The binder, a nanobody, covers a patch of helices and neighbouring loops on a ThiF family adenylyltransferase, where aromatic and aliphatic side chains lie among polar ones. Every structure and binding change here comes from a model's prediction, with nothing measured.

Target, possibly one domain of the protein: MESYIQGHKVAINALDFSTDIPLVFDRICQKHNIMVLHPYNLGWGGLVTVIAPDSLSLDSLIKPNEEFNEIKIVKYFSNYLKFWGHPQKWIDEILEEYCNEKEKLSPPQLSVGSWIVAGMCTHLLFKIATKREIKKFPEFYFSSINTD

Starting nanobody: QVQLVESGGGLVQTGGSLRLSCAASGRTSSIKATGWFRQAPGKEREFVSSIFTYNDNTFYANSVKGRFTISRDNAKNTVYLQMNSLKAEDTAVYYCAAMAALTFDIDDEDEYDYWGQGTQVTVSS

Backbone model:
């Protein structure tokens, strides 16, 4: 993994968070001064966060001795949106469904969400390549037509 | 892993001021946010204020907004609560607390992993 990513300036991490491999990937990229885009297809919406060499990493969302999983990331984003006055009930419903029905499976991905995050990642790649300012984790970009 | 020690409590007259300090030691790099809670006799512990380590954003309960100011000195691993225009209803034991994981449930005491022993603040008329 490490030798393959050397010389690149940006990576996209869409790895399954059923293990800690995505966190190891991010740590290696931070060590090599590589920005990592994390797209999350939420079905009717999309979310992208950027792990930069100088930003917090996703392991900041877990307590010591806790296992990391994708639900913690989505829960963090939902609580962030709620805190700033933009609650997304449809995300909370997705979270409840995933917790109850599919303990090891990734959340379902709709083509709508895939196109949204692809557009967001393309825009971010342009901003990074042209050295424009971007939001970094723990901040993020979110887009959906759905409202609560 | 992280120890928190409060100081600066005491007796003060209505309208007066106090500054509380919360000194952190141990694995302080794991702290994502530090907050203050308070508990008056016979009441539930309630949120007062918090500050995030990553960007120094501050948050306040409505009952203290405009009167209390939270701040941080990273070099000293210390968080302060400046309490001005104190009222009798501010009388309580004040607890410093810290989060090990980043979350925006800042007023939920269950999200705080480390707690100090508390310091008494008494506001007399």
């Amino acid at each position: 993994m490490e030798s393959y990513i050397q010389g690149h300036k940006v990576a996209i991490n869409a790895l399954d968070f059923s293990t800690d491999i995505p966190l190891v990937f991010d740590r290696i990229c931070q060590k090599h001064n590589i920005m990592v885009l994390h797209p999350y297809n939420l079905g009717w919406g999309g979310l992208v966060t950027v792990i930069a060499p100088d930003s917090l990493s996703l392991d900041s969302l877990i307590k010591p001795n806790e296992e990391f999983n994708e639900i913690k990331i989505v829960k963090y984003f939902s609580n962030y949106l709620k805190f700033w006055g933009h609650p997304q009930k449809w995300i909370d419903e997705i979270l409840e469904e995933y917790c109850n029905e599919k303990e090891k499976l990734s959340p379902p991905q709709l083509s709508v969400g895939s196109w949204i995050v692809a557009g967001m990642c393309t825009h971010l790649l342009f901003k990074i390549a042209t050295k424009r300012e971007i939001k970094k984790f723990p901040e993020f970009y979110f887009s959906s037509i759905n409202t609560d | 892993q992280v120890q928190l020690v409060e100081s600066g409590g005491g007796l003060v007259q209505t309208g007066g001021s106090l500054r509380l300090s919360c000194a952190a030691s141990g694995r302080t790099s794991s702290i994502k946010a530090t907050g203050w809670f308070r508990q008056a006799p016979g009441k539930e512990r309630e949120f007062v204020s918090s500050i995030f380590t990553y960007n120094d954003n501050t948050f306040y309960a409505n009952s203290v907004k405009g009167r209390f100011t939270i701040s941080r000195d990273n070099a000293k691993n210390t968080v302060y609560l400046q309490m001005n225009s104190l009222k009798a209803e501010d009388t309580a034991v004040y607890y410093c607390a810290a989060m090990a994981a980043l979350t925006f449930d800042i007023d939920d005491e269950d999200e705080y992993d480390y707690w100090g022993q508390g310091t008494q603040v008494t506001v007399s008329s």

Numbering runs sequentially along each chain, without an antibody scheme. The target's patch comprises helical residues S60, L61, Y76, N79, Y80, F83 and W84, and loop residues L56, I62, K63, P64 and P138. All substitutions are in the nanobody's binding loops, the CDRs. Each candidate is built on and compared with the working design, the best so far.

## Candidate 1

Does F104->M, in CDR3, leave binding better or worse than in the starting design?

Prediction: Neither; binding looks about equal. The phenylalanine rests against target Y76, Y80 and F83. Methionine keeps Y80 and F83 and trades Y76 for N79, so a long, flexible hydrophobic chain apparently can stand in for the ring. F104 stays.

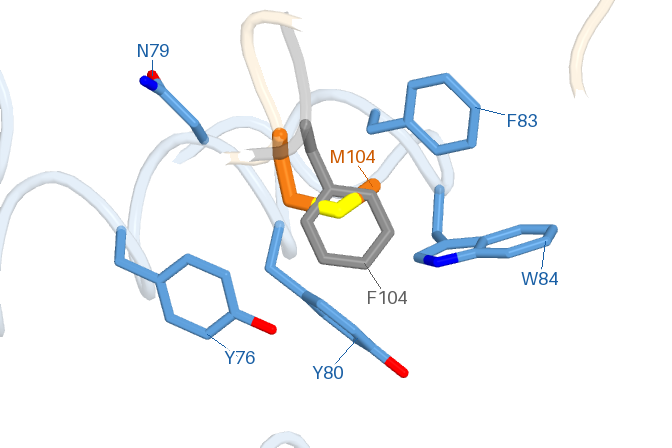
F104->M beside target Y76, N79, Y80, F83 and W84, with the old side chain gray, the new one orange and target residues blue. Each close-up shows one of several predicted models, with close polar atoms joined by dashes; the text goes by what most predictions agree on, which may be fewer bonds.

## Candidate 2

Does L102->Q, in CDR3, make the nanobody bind better?

Prediction: No, it binds worse. The leucine nestles against target L61, Y76 and P138, and its backbone hydrogen-bonds to that of target S60. Glutamine yields no reliable bound structure, perhaps because its amide suits these greasy neighbours poorly. L102 stays.

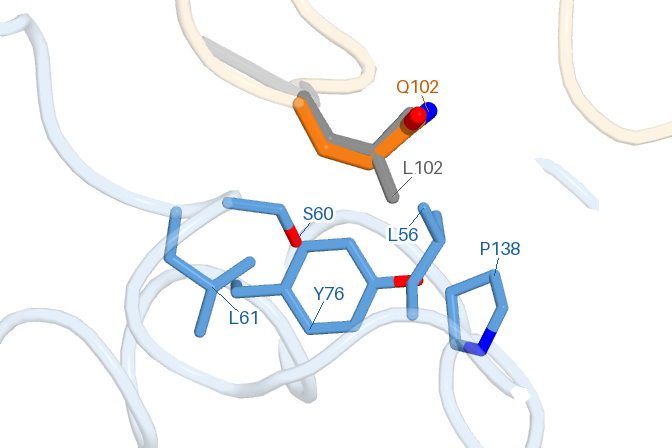
L102->Q among target L56, S60, L61, Y76 and P138.

## Candidate 3

Is the effect of L102->W on affinity positive, negative or null?

Prediction: Strongly negative. Again the model cannot place the nanobody with confidence. Tryptophan is hydrophobic but much larger, and may not fit where leucine meets target L61, Y76 and P138. We keep leucine.

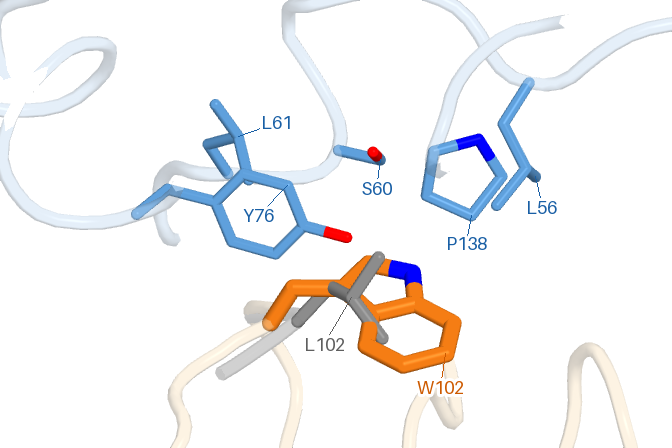
L102->W with target S60, L61, Y76 and P138.

## Candidate 4

Does D113->Y, in CDR3, strengthen or weaken binding?

Prediction: Neither, to any clear degree. The aspartate forms a salt bridge with target K63, whereas tyrosine leans on target P64. Binder E111 takes over the bridge and binder A100 reaches P64, possibly compensating, while binder I106 loses target F83. D113 stays.

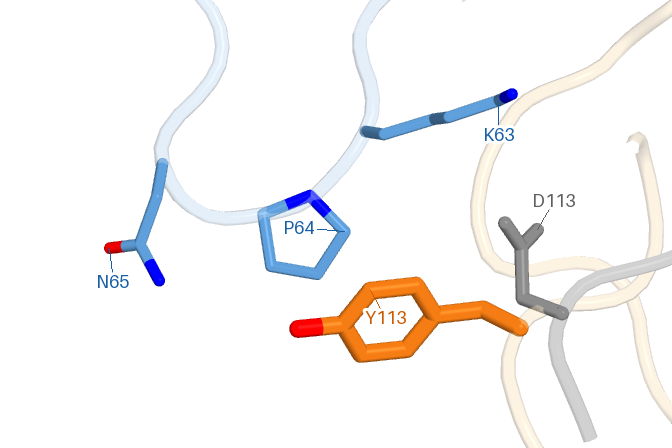
D113->Y near target K63, P64 and N65.

## Candidate 5

Does D113->L improve binding?

Prediction: No, it stays about the same. Leucine also gives up target K63 for P64, joined there by binder A100. No replacement salt bridge appears, which suggests that the charge pair is dispensable when nonpolar packing takes its place. The working design is unchanged.

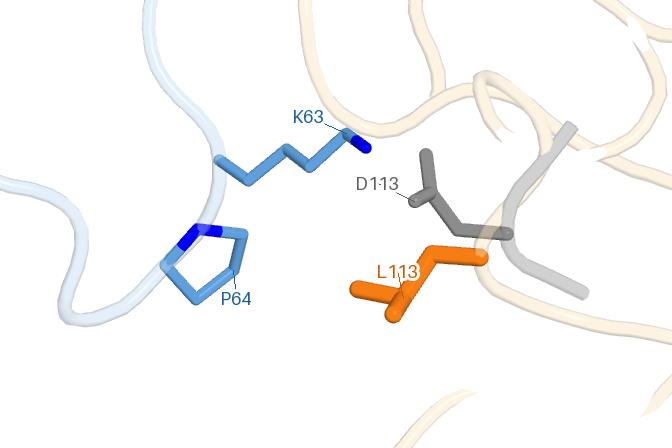
D113->L beside target K63 and P64.

## Candidate 6

What is the effect of Y54->M, in CDR2, on affinity?

Prediction: Negative. The tyrosine lies against target L56 and P138, and with methionine no dependable binding arrangement emerges. A flat, rigid ring may cover those residues better than a flexible chain. Y54 stays.

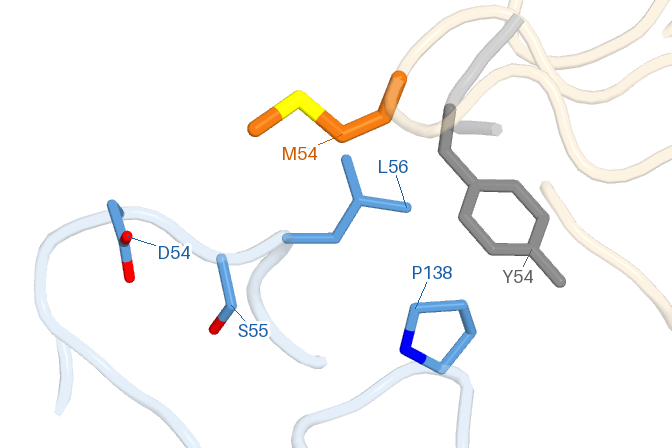
Y54->M near target D54, S55, L56 and P138.

## Candidate 7

Is binding better or worse with T58->A, in CDR2?

Prediction: Better. Neither threonine nor alanine touches the target consistently, so contacts do not explain the gain. An indirect effect is possible, since the next binder residue, F59, rests on target F83. A58 enters the working design.

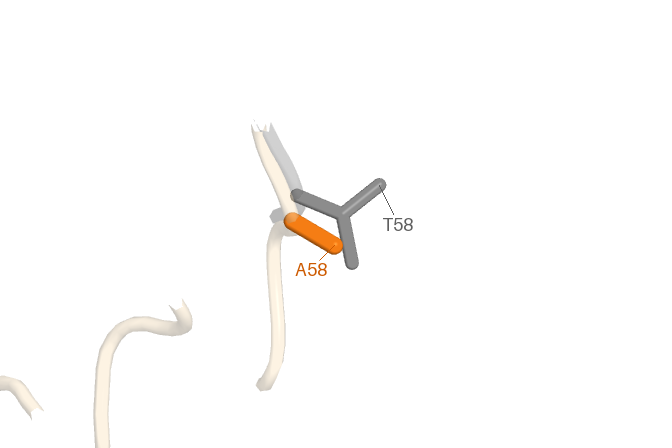
T58->A, with no target residue near enough to draw.

## Candidate 8

Does T103->V, in CDR3, help the nanobody bind?

Prediction: No, binding weakens. Threonine only grazes target Y76 and N79. Valine, similar in shape but lacking the hydroxyl, makes no lasting contact, and binder L102 loses target L61. A more hydrophobic residue may unsettle this stretch of loop. Valine is set aside.

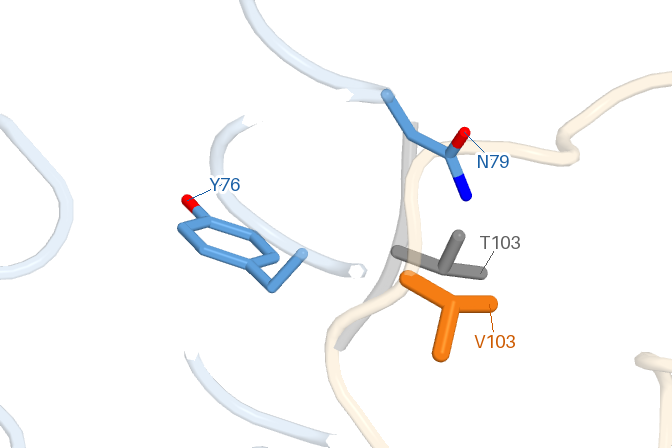
T103->V beside target Y76 and N79.

## Candidate 9

Is the effect of A101->R, in CDR3, positive, negative or null?

Prediction: Negative. Arginine touches target L61, I62 and K63, just as alanine does in the working design, and binder L102 adds packing against target S60. Those contacts give no clear reason, though bulk or a positive charge beside K63 could be costly. A101 stays.

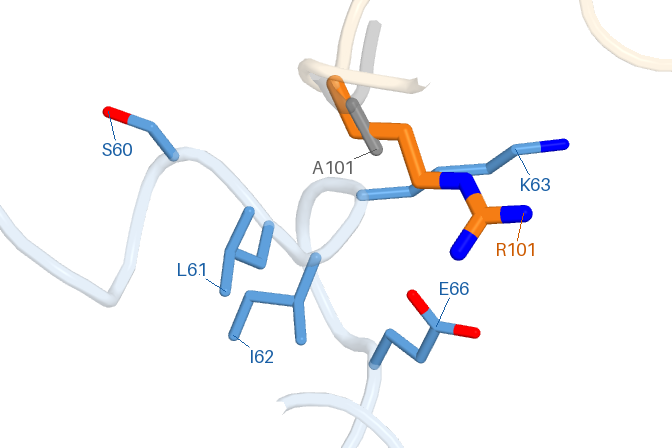
A101->R with target S60, L61, I62, K63 and E66.

## Candidate 10

Does T103->S leave binding better or worse?

Prediction: Better. Serine gives up threonine's faint touch on target Y76 and N79, so no new contact accounts for this. Set beside valine, it suggests that the loop prefers a small, unbranched residue with a hydroxyl. S103 joins A58 in the working design.

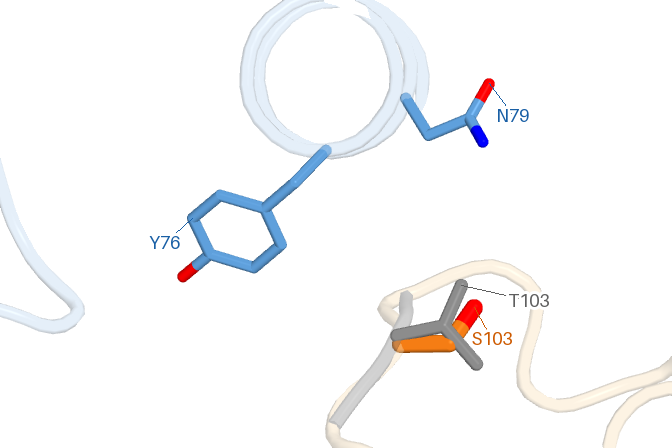
T103->S near target Y76 and N79.

## Candidate 11

Do D105->A and D107->E together, both in CDR3, improve binding?

Prediction: Yes, binding goes up. Alanine sits against target N79, as aspartate does, while position 107 has no regular contact in either form. Binder L102 loses target L61. Removing a charge at the interface may help, but we cannot divide the credit between the substitutions. Both are carried forward.

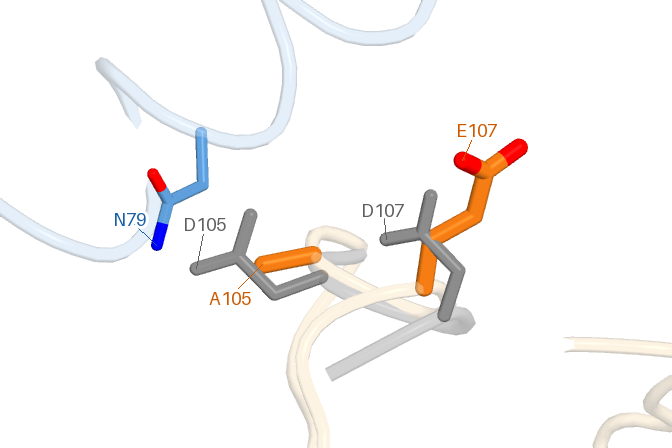
D105->A and D107->E, with target N79.

## Candidate 12

How do S103->G and D113->S, both in CDR3, affect affinity?

Prediction: Very negatively. In the working design, S103 brushes target Y76 and N79; glycine brushes only Y76. Serine at 113 loses the salt bridge and scarcely reaches target K63, and binder A105 leaves target N79. Glycine may loosen the loop, and serine lacks the P64 packing of tyrosine or leucine, but either substitution could be responsible. Neither is kept.

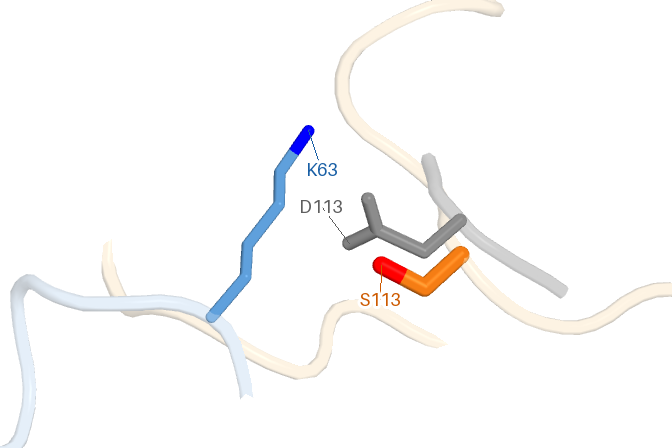
D113->S beside target K63.

## Candidate 13

Do K32->S, in CDR1, and F104->V, in CDR3, leave binding better or worse?

Prediction: Much worse. Serine loses the lysine's contact with target S60, and valine keeps target Y80 and F83 but not Y76. Binder F59 comes away from target F83 and W84, and target L61 passes from binder A101 to L102. Both side chains are shorter and may leave gaps, though their effects cannot be separated. K32 and F104 stay.

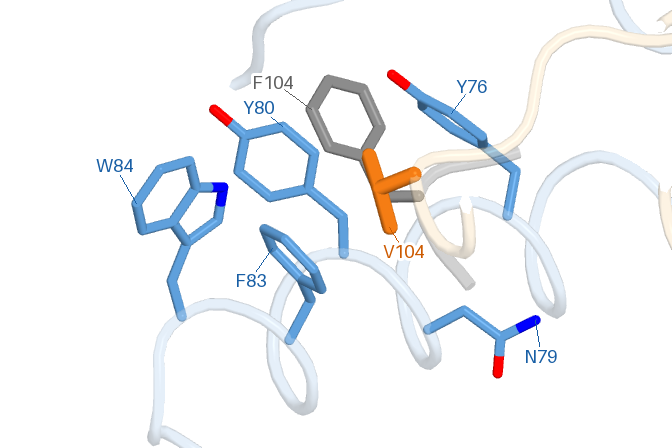
F104->V among target Y76, N79, Y80, F83 and W84.

## Candidate 14

Does L102->D, in CDR3, make binding tighter?

Prediction: No, far weaker. Aspartate keeps the backbone hydrogen bond to target S60 and adds further hydrogen bonding and packing there, but abandons target Y76 and P138. New contacts from binder A101 to target K63 and binder F104 to target N79 do not rescue it. Together with glutamine and tryptophan, this points to a site needing a medium-sized hydrophobic residue. L102 stays.

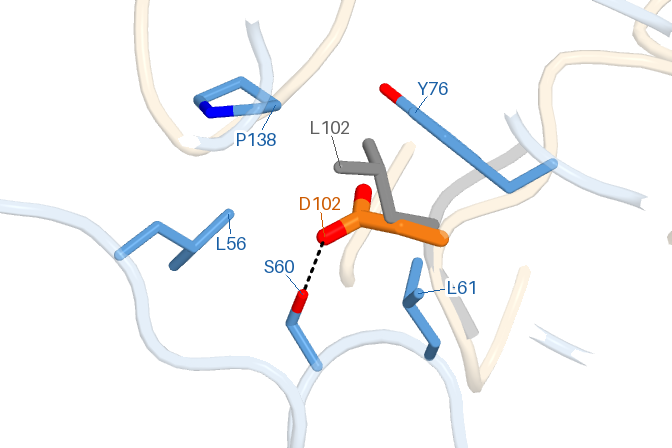
L102->D among target L56, S60, L61, Y76 and P138.

## Candidate 15

Is the effect of Y54->R, in CDR2, positive, negative or null?

Prediction: Strongly negative. Arginine holds target L56 but releases P138, which binder F52 picks up. Binder F104 gains target N79 and W84, while binder F59 loses W84 and binder A101 loses target L61. As with methionine, a flexible chain seems a poor replacement for the ring, and charge may add to the cost. Y54 stays.

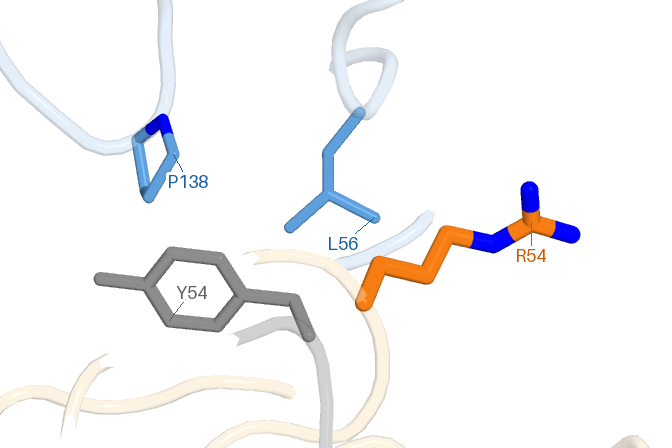
Y54->R beside target L56 and P138.

## Candidate 16

Does I106->F, in CDR3, strengthen or weaken binding?

Prediction: It weakens binding. Both side chains meet target F83, so the ring finds no new partner, and binder F59 loses target W84. The extra bulk may disturb the packing nearby. I106 stays.

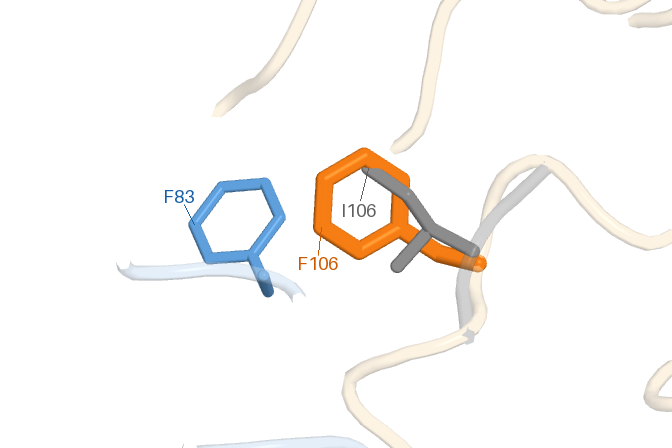
I106->F against target F83.

## What the target wants

The best design overall is candidate 11, carrying T58->A, T103->S, D105->A and D107->E. It is predicted to bind far better than the start, with a confidently modelled interface.

Final nanobody: QVQLVESGGGLVQTGGSLRLSCAASGRTSSIKATGWFRQAPGKEREFVSSIFTYNDNAFYANSVKGRFTISRDNAKNTVYLQMNSLKAEDTAVYYCAAMAALSFAIEDEDEYDYWGQGTQVTVSS

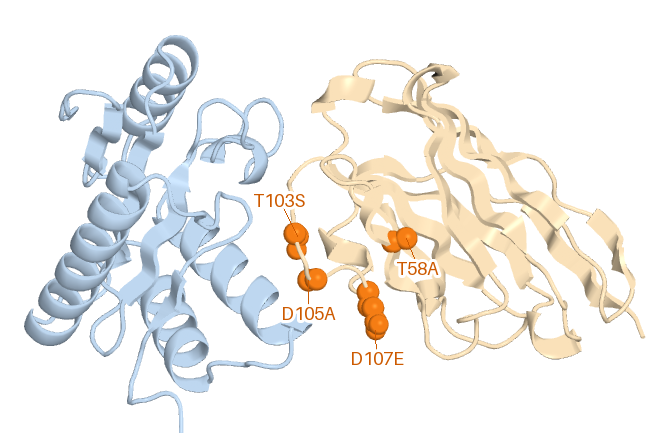
The final complex, with the target pale blue, the nanobody pale orange and side chains that differ from the start as orange spheres.

The predictions favor preserving the hydrophobic centre of the interface. Binder position 102 wants leucine against target Y76 and P138, with its backbone bonded to target S60. Binder position 54 wants tyrosine's ring over target L56 and P138. Binder F104, F59 and I106 cover the aromatic surface around target F83, and methionine is tolerated at 104.

Around that centre, the predictions favor small binder residues: alanine at 58 and 101, serine at 103, and alanine at 105 paired with glutamate at 107. Binder position 113 accepts either aspartate facing target K63 or tyrosine or leucine on target P64.

They disfavor polar, charged or oversized side chains at binder position 102, flexible chains at 54, arginine at 101, valine at 103 and phenylalanine at 106. They also weigh against shortening binder K32 and F104 together, or pairing glycine at 103 with serine at 113.